Student: What surface does this antibody cover? Its target is an Abi family protein from Prevotellaceae, possibly a single domain: MSTLRLYTKQALSISEQIELLKSRGLNIDDSSKAAKFLGEVSYFRFVQYLRPMEADKTTHQFKPNSRFEDAVALYNFDIELRDLMFKAVQRLEIALRTTYSKFPFG

The starting heavy and light variable domains, each numbered sequentially, are: VH: QVQLVQSGAEVKKPGSSVKVSCKASGYNLIYLFINWVRQAPGQGLEWIGQINMNGEYINYNAKFQGRVTITVDKSTTTAYMELSSLRSEDTAVYFCAGPNPLKPTLLLEYWGQGTTVTVSS VL: DIQMTQSPSSLSASVGDRVTITCKASQDIYNSLAWYQQKPGKAPKFLIYYADRLAWGVPDRFSGSGSGTDFTLTISSLQPEDFATYFCQQYFDYPWTFGQGTKLEIK

Backbone model:
Amino acid sequence: MSTLRLYTKQALSISEQIELLKSRGLNIDDSSKAAKFLGEVSYFRFVQYLRPMEADKTTHQFKPNSRFEDAVALYNFDIELRDLMFKAVQRLEIALRTTYSKFPFG
Amino acid sequence: QVQLVQSGAEVKKPGSSVKVSCKASGYNLIYLFINWVRQAPGQGLEWIGQINMNGEYINYNAKFQGRVTITVDKSTTTAYMELSSLRSEDTAVYFCAGPNPLKPTLLLEYWGQGTTVTVSS
Amino acid sequence: DIQMTQSPSSLSASVGDRVTITCKASQDIYNSLAWYQQKPGKAPKFLIYYADRLAWGVPDRFSGSGSGTDFTLTISSLQPEDFATYFCQQYFDYPWTFGQGTKLEIK
């Protein structure tokens, strides 16, 4: 029951997400920018980048001076790093296919 | 039982300071926020700032920058608001307010009775 | 700072009337809006949160609506105890700000 977490319950609105994060001690410099970001990025995915800043894993209270913008920066860095790694793997795969095509087994 | 009980009325001279207390019975959870709001005679409500009960998270209205200090004493579950360099326009009723402790929100669901601060020569 | 503007500033009505009070935010606050009732010499009483949700123990003749910048408090059938001043408040971004109030008086 705990891992399914009652997916039948109401999803939090953007306002409720922001209020929840603030009530847990997260600094949000600009609520309008945070609301726009949360409307564009799945909260479920974004919350993974908040977890390193939690002081108490049971209550999800944040460490002092934790900032929403730090989690956004981590999210963006992770996305960019994954894109770069994907492109590198893709180039390597193409290179291997090209080399293999030059030396058919006979 | 939730109850916010404030200290008594104060009469102060301009340039002095006032410290209002708010005993927050039922606010034993360290992450609950207490807010301070004031109301000048015949005027609307003005948010001053907030603090959580462990004292780690404090937000101030910049209007009071440098003049207000909000603190908490965890051992007595009491919040304090101190306003310095008092002016006649600081004459107001000062309220503490906070959420239902069973619903961890920032809403102003429970209010103290108010503390009248009069600043006069 | 997000400015909250209430209309009207005062209103005269009779018991049984339907009353509507509006609140306008200077920017999008989504539904992060609360309503309070205040009687002279008393602390504000929490009525509505997230624009349309009734607080515990508030009579169902009170309702709220709106999102974004335009919000409404409605009393469907005014009772003698409803004559008071009503305030809206945004809690979307700091500092929290209140409307200037709407005084509801008996006609």

Tutor: It covers the target's helix from S15 to R24, the following loop, a helical patch at S31, S32 and A35, and a loop around Q61. Every structure and verdict here is computed, and none is backed by experiment.

Student: What does heavy T105S do?

Tutor: Heavy T105, in CDR-H3, rests against target E19. The variant is superior by the score and becomes the current lead. Serine hydrogen-bonds to E19, perhaps because losing the methyl group frees the hydroxyl to face the carboxylate.

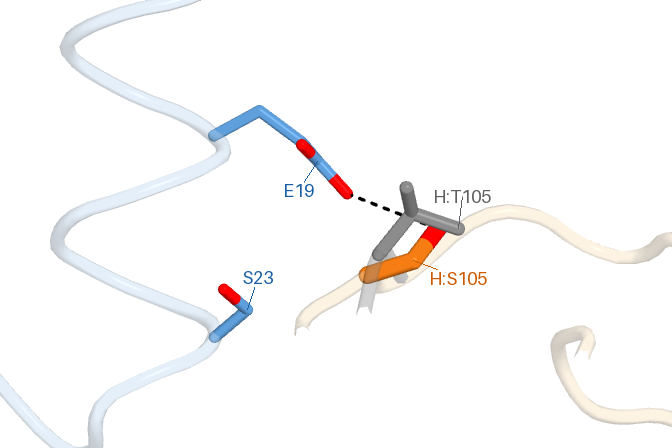
Heavy T105S near target E19 and S23, with the old side chain gray, the new one orange and target residues blue. In every panel, a dashed line is a polar contact in that particular model; the text follows the consensus of the predictions, so the two can differ.

Student: And heavy L106Y, next door?

Tutor: Heavy L106 lies against target E19, K22 and S23, and its backbone hydrogen-bonds to E19. Tyrosine is far inferior by the score. The model cannot place the antibody confidently, so I can only infer that the ring is too bulky for this spot.

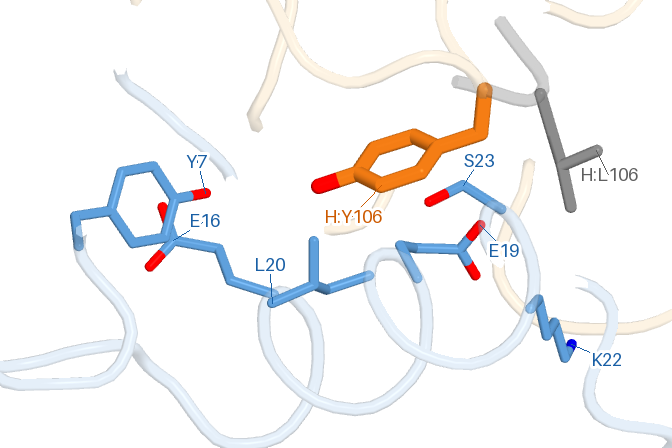
Heavy L106Y with target Y7, E16, E19, L20, K22 and S23.

Student: What about light N31D?

Tutor: Light N31, in CDR-L1, hydrogen-bonds to target S13 and S15. By the score, aspartate is superior, and it joins the current lead. It keeps only a side-chain bond to S15, light S32 loses its bonds to S15, and heavy Y57 gains contact with target N27. These changes do not readily explain the gain.

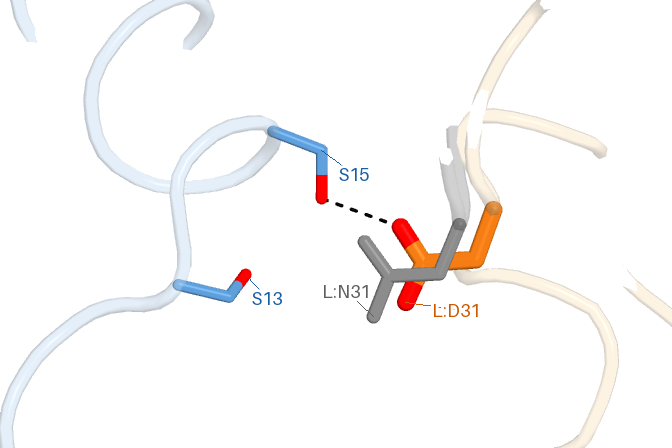
Light N31D beside target S13 and S15.

Student: How does heavy L107M fare?

Tutor: Heavy L107 only grazes target E19. The variant is level with the current lead by the score, so leucine stays. Methionine settles against E19, but a greasy chain probably has little to offer an acidic one.

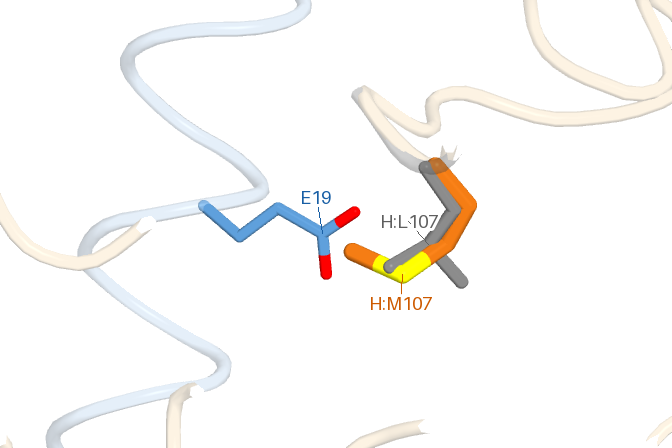
Heavy L107M near target E19.

Student: What happens with heavy N52Q/L102S?

Tutor: Neither original residue has a lasting contact with the target. The score is essentially unchanged, and the pair is dropped. Heavy Q52 reaches far enough to hydrogen-bond to target Q61 and the S23 backbone, while heavy S102 stays out of contact. The new bonds may merely replace bonds to water.

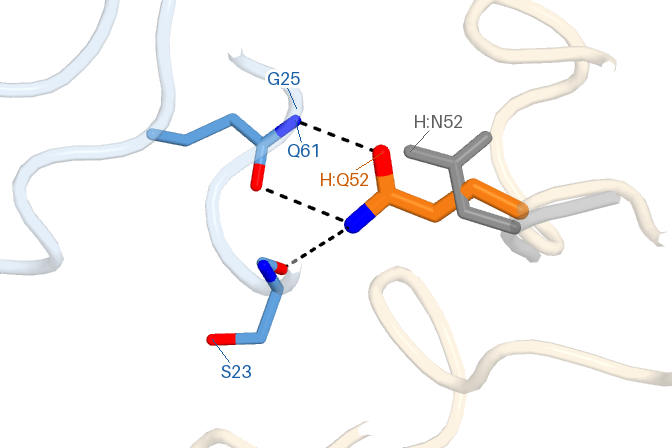
Heavy N52Q with target S23, G25 and Q61.

Student: And heavy Y31L/light R53W?

Tutor: Heavy Y31 leans on target T59 and Q61, and light R53 forms a salt bridge with target E16. This variant is far inferior by the score, with no reliable binding pose. Losing the charge pair, losing the tyrosine ring or adding a bulky tryptophan could each be responsible.

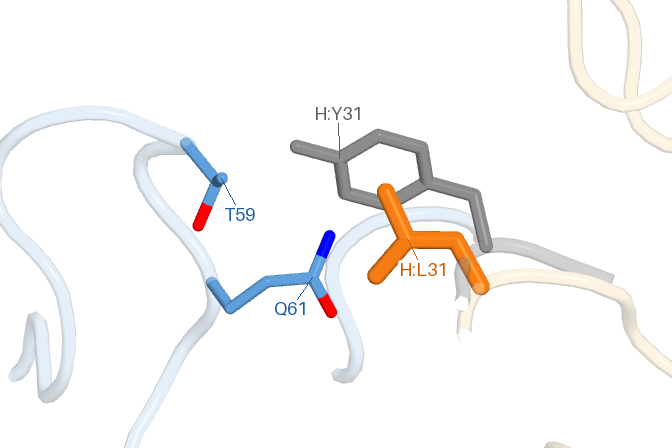
Heavy Y31L, overlaid on the earlier design's pose, with target T59 and Q61.

Student: What about light S32Y/R53N?

Tutor: Light S32 just brushes target S15, and light R53 pairs with E16. By the score the result is far inferior, and no trustworthy pose emerges. Both variants that remove this arginine fare badly, suggesting the salt bridge matters, but neither isolates it. Tyrosine might also crowd the helix.

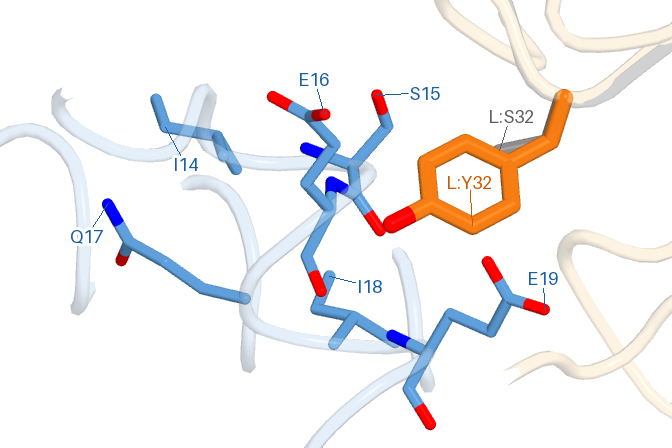
Light S32Y, overlaid on the earlier design's pose, with target I14 through E19.

Student: How about light S32D/F92V?

Tutor: Light S32 again skims S15. Light F92, in CDR-L3, covers target S31, S32 and A35, and its backbone hydrogen-bonds to K22 and S31. The pair is far inferior by the score, leaving the docking uncertain. Valine may cover too little, or aspartate may be repelled by target E16 and E19.

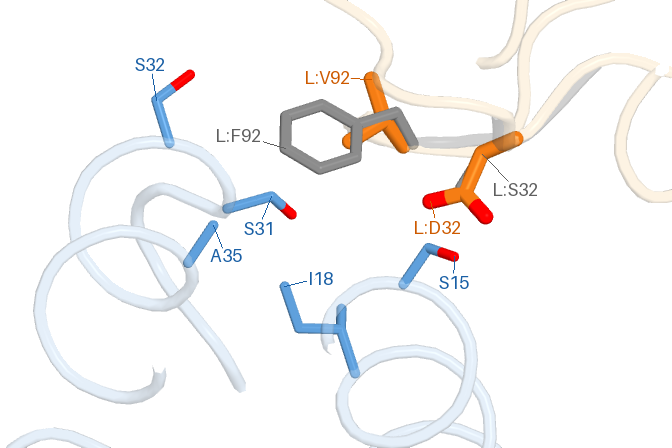
Light S32D/F92V, overlaid on the earlier design's pose, with target S15, I18, S31, S32 and A35.

Student: What comes of heavy P104V/light Y50L?

Tutor: Heavy P104 touches target L20, while light Y50 lies against S15 and E16 and hydrogen-bonds to E19. The variant ties by the score and is set aside. Valine still meets L20, but leucine keeps only E16. Light D31 now bonds to S15 through its backbone, and light S32 regains its bonds there, possibly compensating.

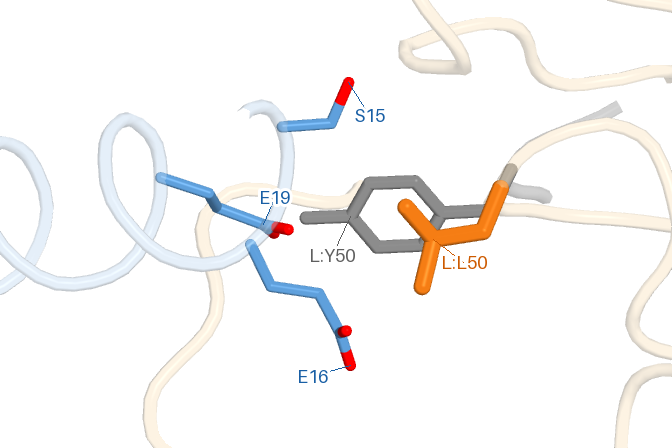
Light Y50L with target S15, E16 and E19.

Student: And heavy F33I/light W96F?

Tutor: Heavy F33 sits against target S23, and light W96 has a glancing contact with K22. Together the mutations are superior by the score, and both enter the current lead. Isoleucine keeps S23, while light F96 makes no consistent contact. Heavy P104 gains target R24, heavy S105 adds a backbone bond to S23, and heavy Y57 trades L26 and N27 for a bond to the K22 backbone. Smaller side chains may let the loops settle onto the helix, though neither mutation can be credited alone.

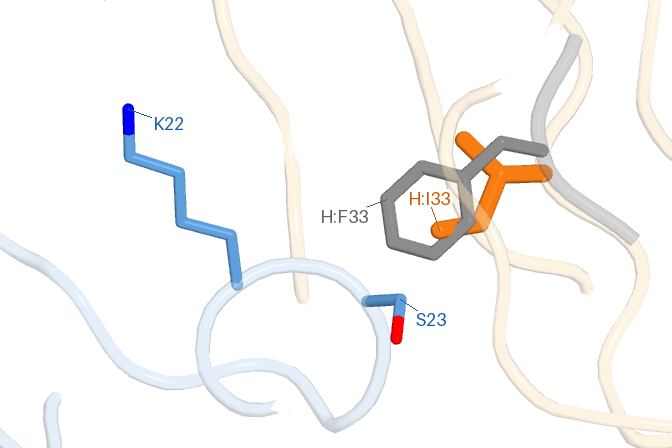
Heavy F33I near target K22 and S23.

Student: What does light F92I do?

Tutor: It replaces the ring that covers target S31, S32 and A35. The variant is inferior by the score. Isoleucine retains the backbone bonds to K22 and S31 but leans toward S15 and I18, and light Q27 loses its bond to target S32. With this mutation isolated, the ring's reach across that patch looks valuable.

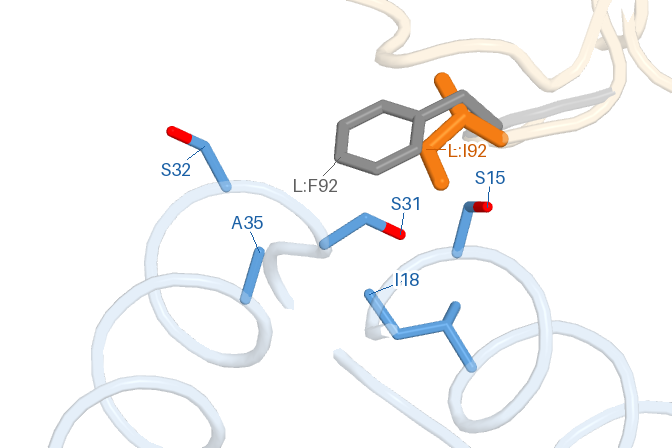
Light F92I with target S15, I18, S31, S32 and A35.

Student: What about light D31Q?

Tutor: Light D31 hydrogen-bonds to target S15. The score hardly distinguishes the two, so aspartate remains. Glutamine bonds to S15 through its backbone, light S32 also bonds there, and light Y30 picks up target I14. Since a neutral residue does as well, charge alone seems an unlikely reason for aspartate's advantage over asparagine.

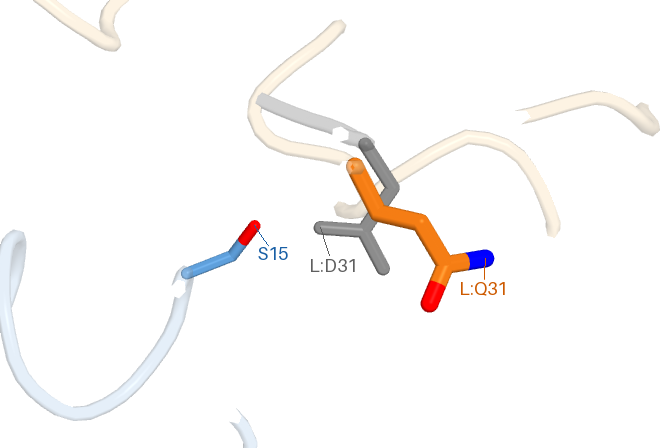
Light D31Q beside target S15.

Student: How does heavy E56F fare?

Tutor: Heavy E56, in CDR-H2, rests on target P64. Phenylalanine is on a par by the score and is not kept. It also rests on P64, while heavy I30 loses target T59. Aromatic rings often pair well with proline, but no net benefit appears here.

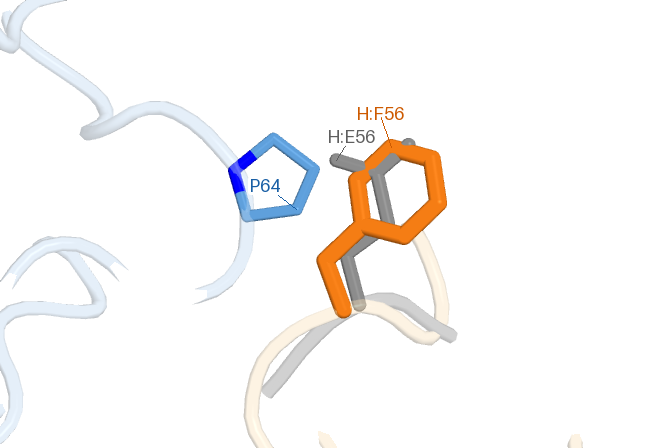
Heavy E56F near target P64.

Student: And heavy E56D?

Tutor: This shortens the same glutamate on P64. By the score it is comparable, so glutamate stays. Aspartate still touches P64, suggesting that this position tolerates quite different sizes and charges.

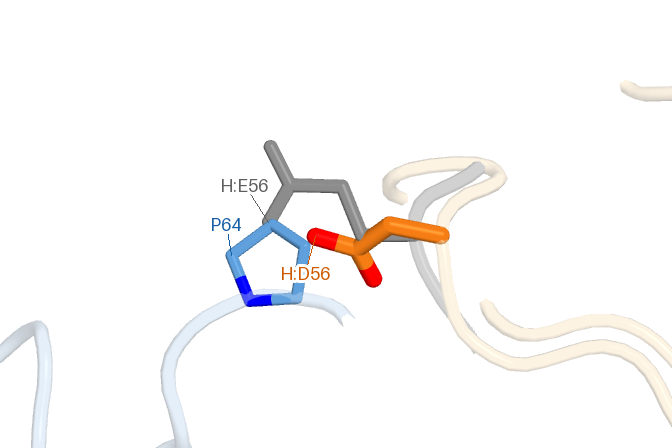
Heavy E56D near target P64.

Student: What happens with heavy L32Y?

Tutor: Heavy L32 has no regular contact with the target. The variant is neither superior nor inferior by the score, and leucine is retained. Tyrosine makes no regular contact either. Neighboring heavy Y31 gains target D56 and Q61, but heavy I30, Y57 and P104 each lose an interaction, so the shifts may cancel.

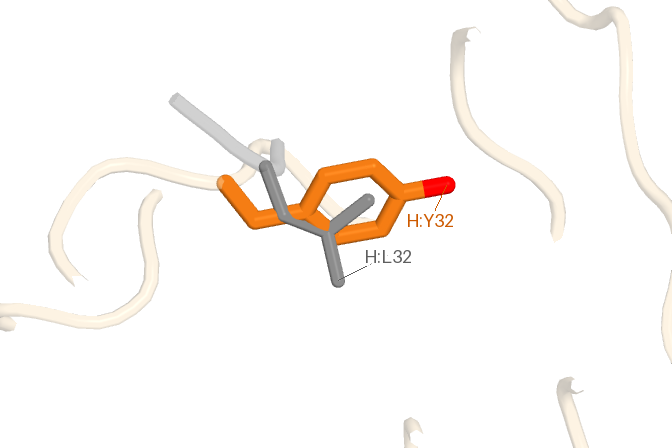
Heavy L32Y, with no target residue close enough to draw.

Student: What about heavy S105P/light F92H?

Tutor: Heavy S105 hydrogen-bonds to target E19 and, through its backbone, to S23; light F92 covers the patch around target S31. The score marks this variant as far inferior, and its placement is unresolved. Proline lacks both a hydroxyl and a backbone NH, while histidine is smaller and more polar than phenylalanine. Either could be costly.

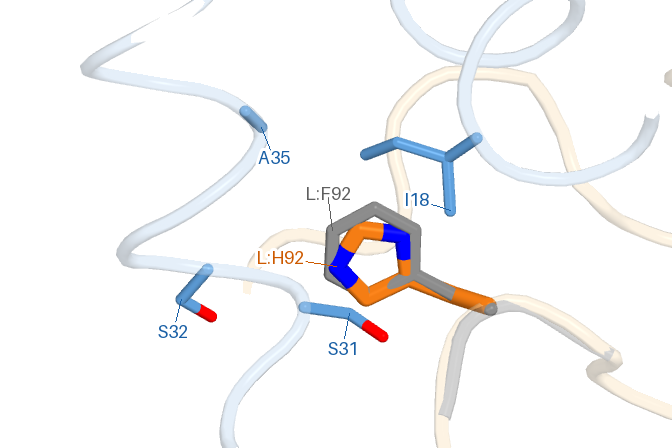
Light F92H, overlaid on the earlier design's pose, with target I18, S31, S32 and A35.

Student: And heavy Y57H?

Tutor: Heavy Y57 contacts target K22 and G25 and hydrogen-bonds to the K22 backbone. Histidine is about equal by the score, so tyrosine stays. It keeps G25 and bonds to the backbones of G25 and F62, apparently an even exchange.

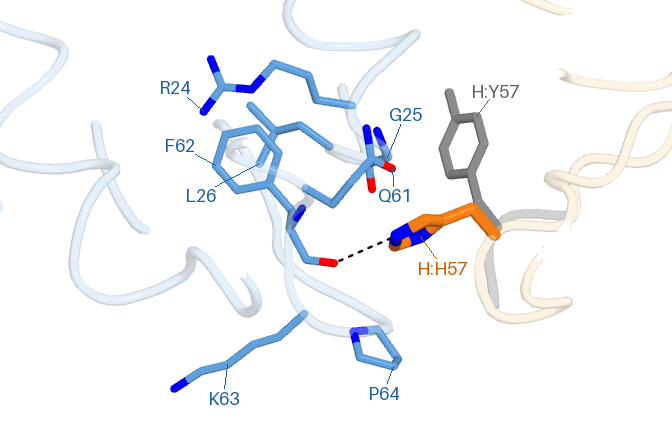
Heavy Y57H with target R24 through L26 and Q61 through P64.

Student: What does heavy Y57A/light Y50R do?

Tutor: It replaces the heavy tyrosine on target K22 and G25, and the light tyrosine spanning S15, E16 and E19. The score shows no real difference, and neither is adopted. Alanine scarcely reaches G25, and several contacts fade elsewhere, but arginine hydrogen-bonds to S15 and forms a salt bridge with E19. A positive charge on this acidic stretch may offset the losses, though it is never tested alone.

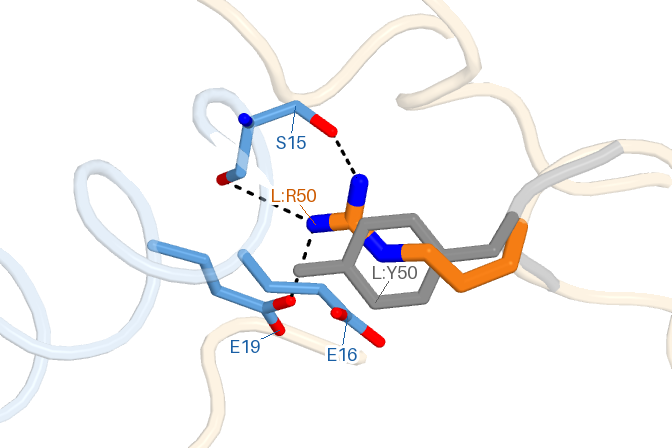
Light Y50R with target S15, E16 and E19.

Student: Which design is best overall?

Tutor: The one carrying heavy F33I/T105S and light N31D/W96F. It is far superior to the start by the score, with a confidently predicted interface: VH: QVQLVQSGAEVKKPGSSVKVSCKASGYNLIYLIINWVRQAPGQGLEWIGQINMNGEYINYNAKFQGRVTITVDKSTTTAYMELSSLRSEDTAVYFCAGPNPLKPSLLLEYWGQGTTVTVSS VL: DIQMTQSPSSLSASVGDRVTITCKASQDIYDSLAWYQQKPGKAPKFLIYYADRLAWGVPDRFSGSGSGTDFTLTISSLQPEDFATYFCQQYFDYPFTFGQGTKLEIK

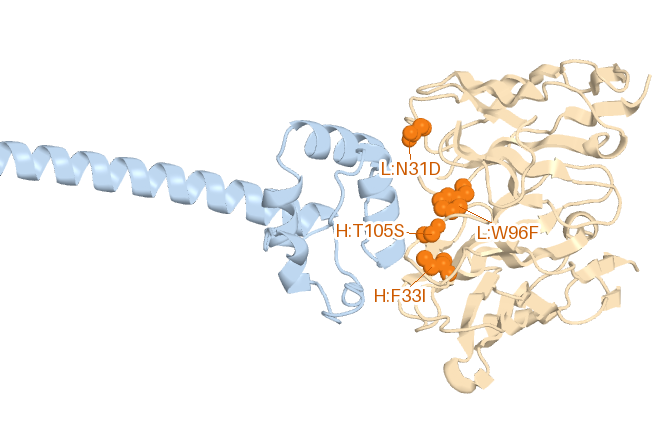
The final complex, with the target pale blue, the binder pale orange and side chains that differ from the start as orange spheres.

Student: So what does this target want from a binder?

Tutor: The predictions favor a close fit along its S15 to R24 helix. That means a small hydroxyl side chain at heavy 105 for E19, leucine at heavy 106 against E19, K22 and S23, and the smaller pairing of heavy I33 with light F96. Light 31 does well with aspartate or glutamine beside S15. Light 92 favors phenylalanine over target S31, S32 and A35, and light R53 is probably worth keeping opposite E16.

Heavy 56 and 57 look more forgiving, and extra contacts from heavy 52 or 107 bring no evident gain. The predictions argue against tyrosine at heavy 106 and isoleucine at light 92. On evidence from paired mutations only, they also discourage proline at heavy 105, bulk or negative charge at light 32, and giving up the salt bridge to E16.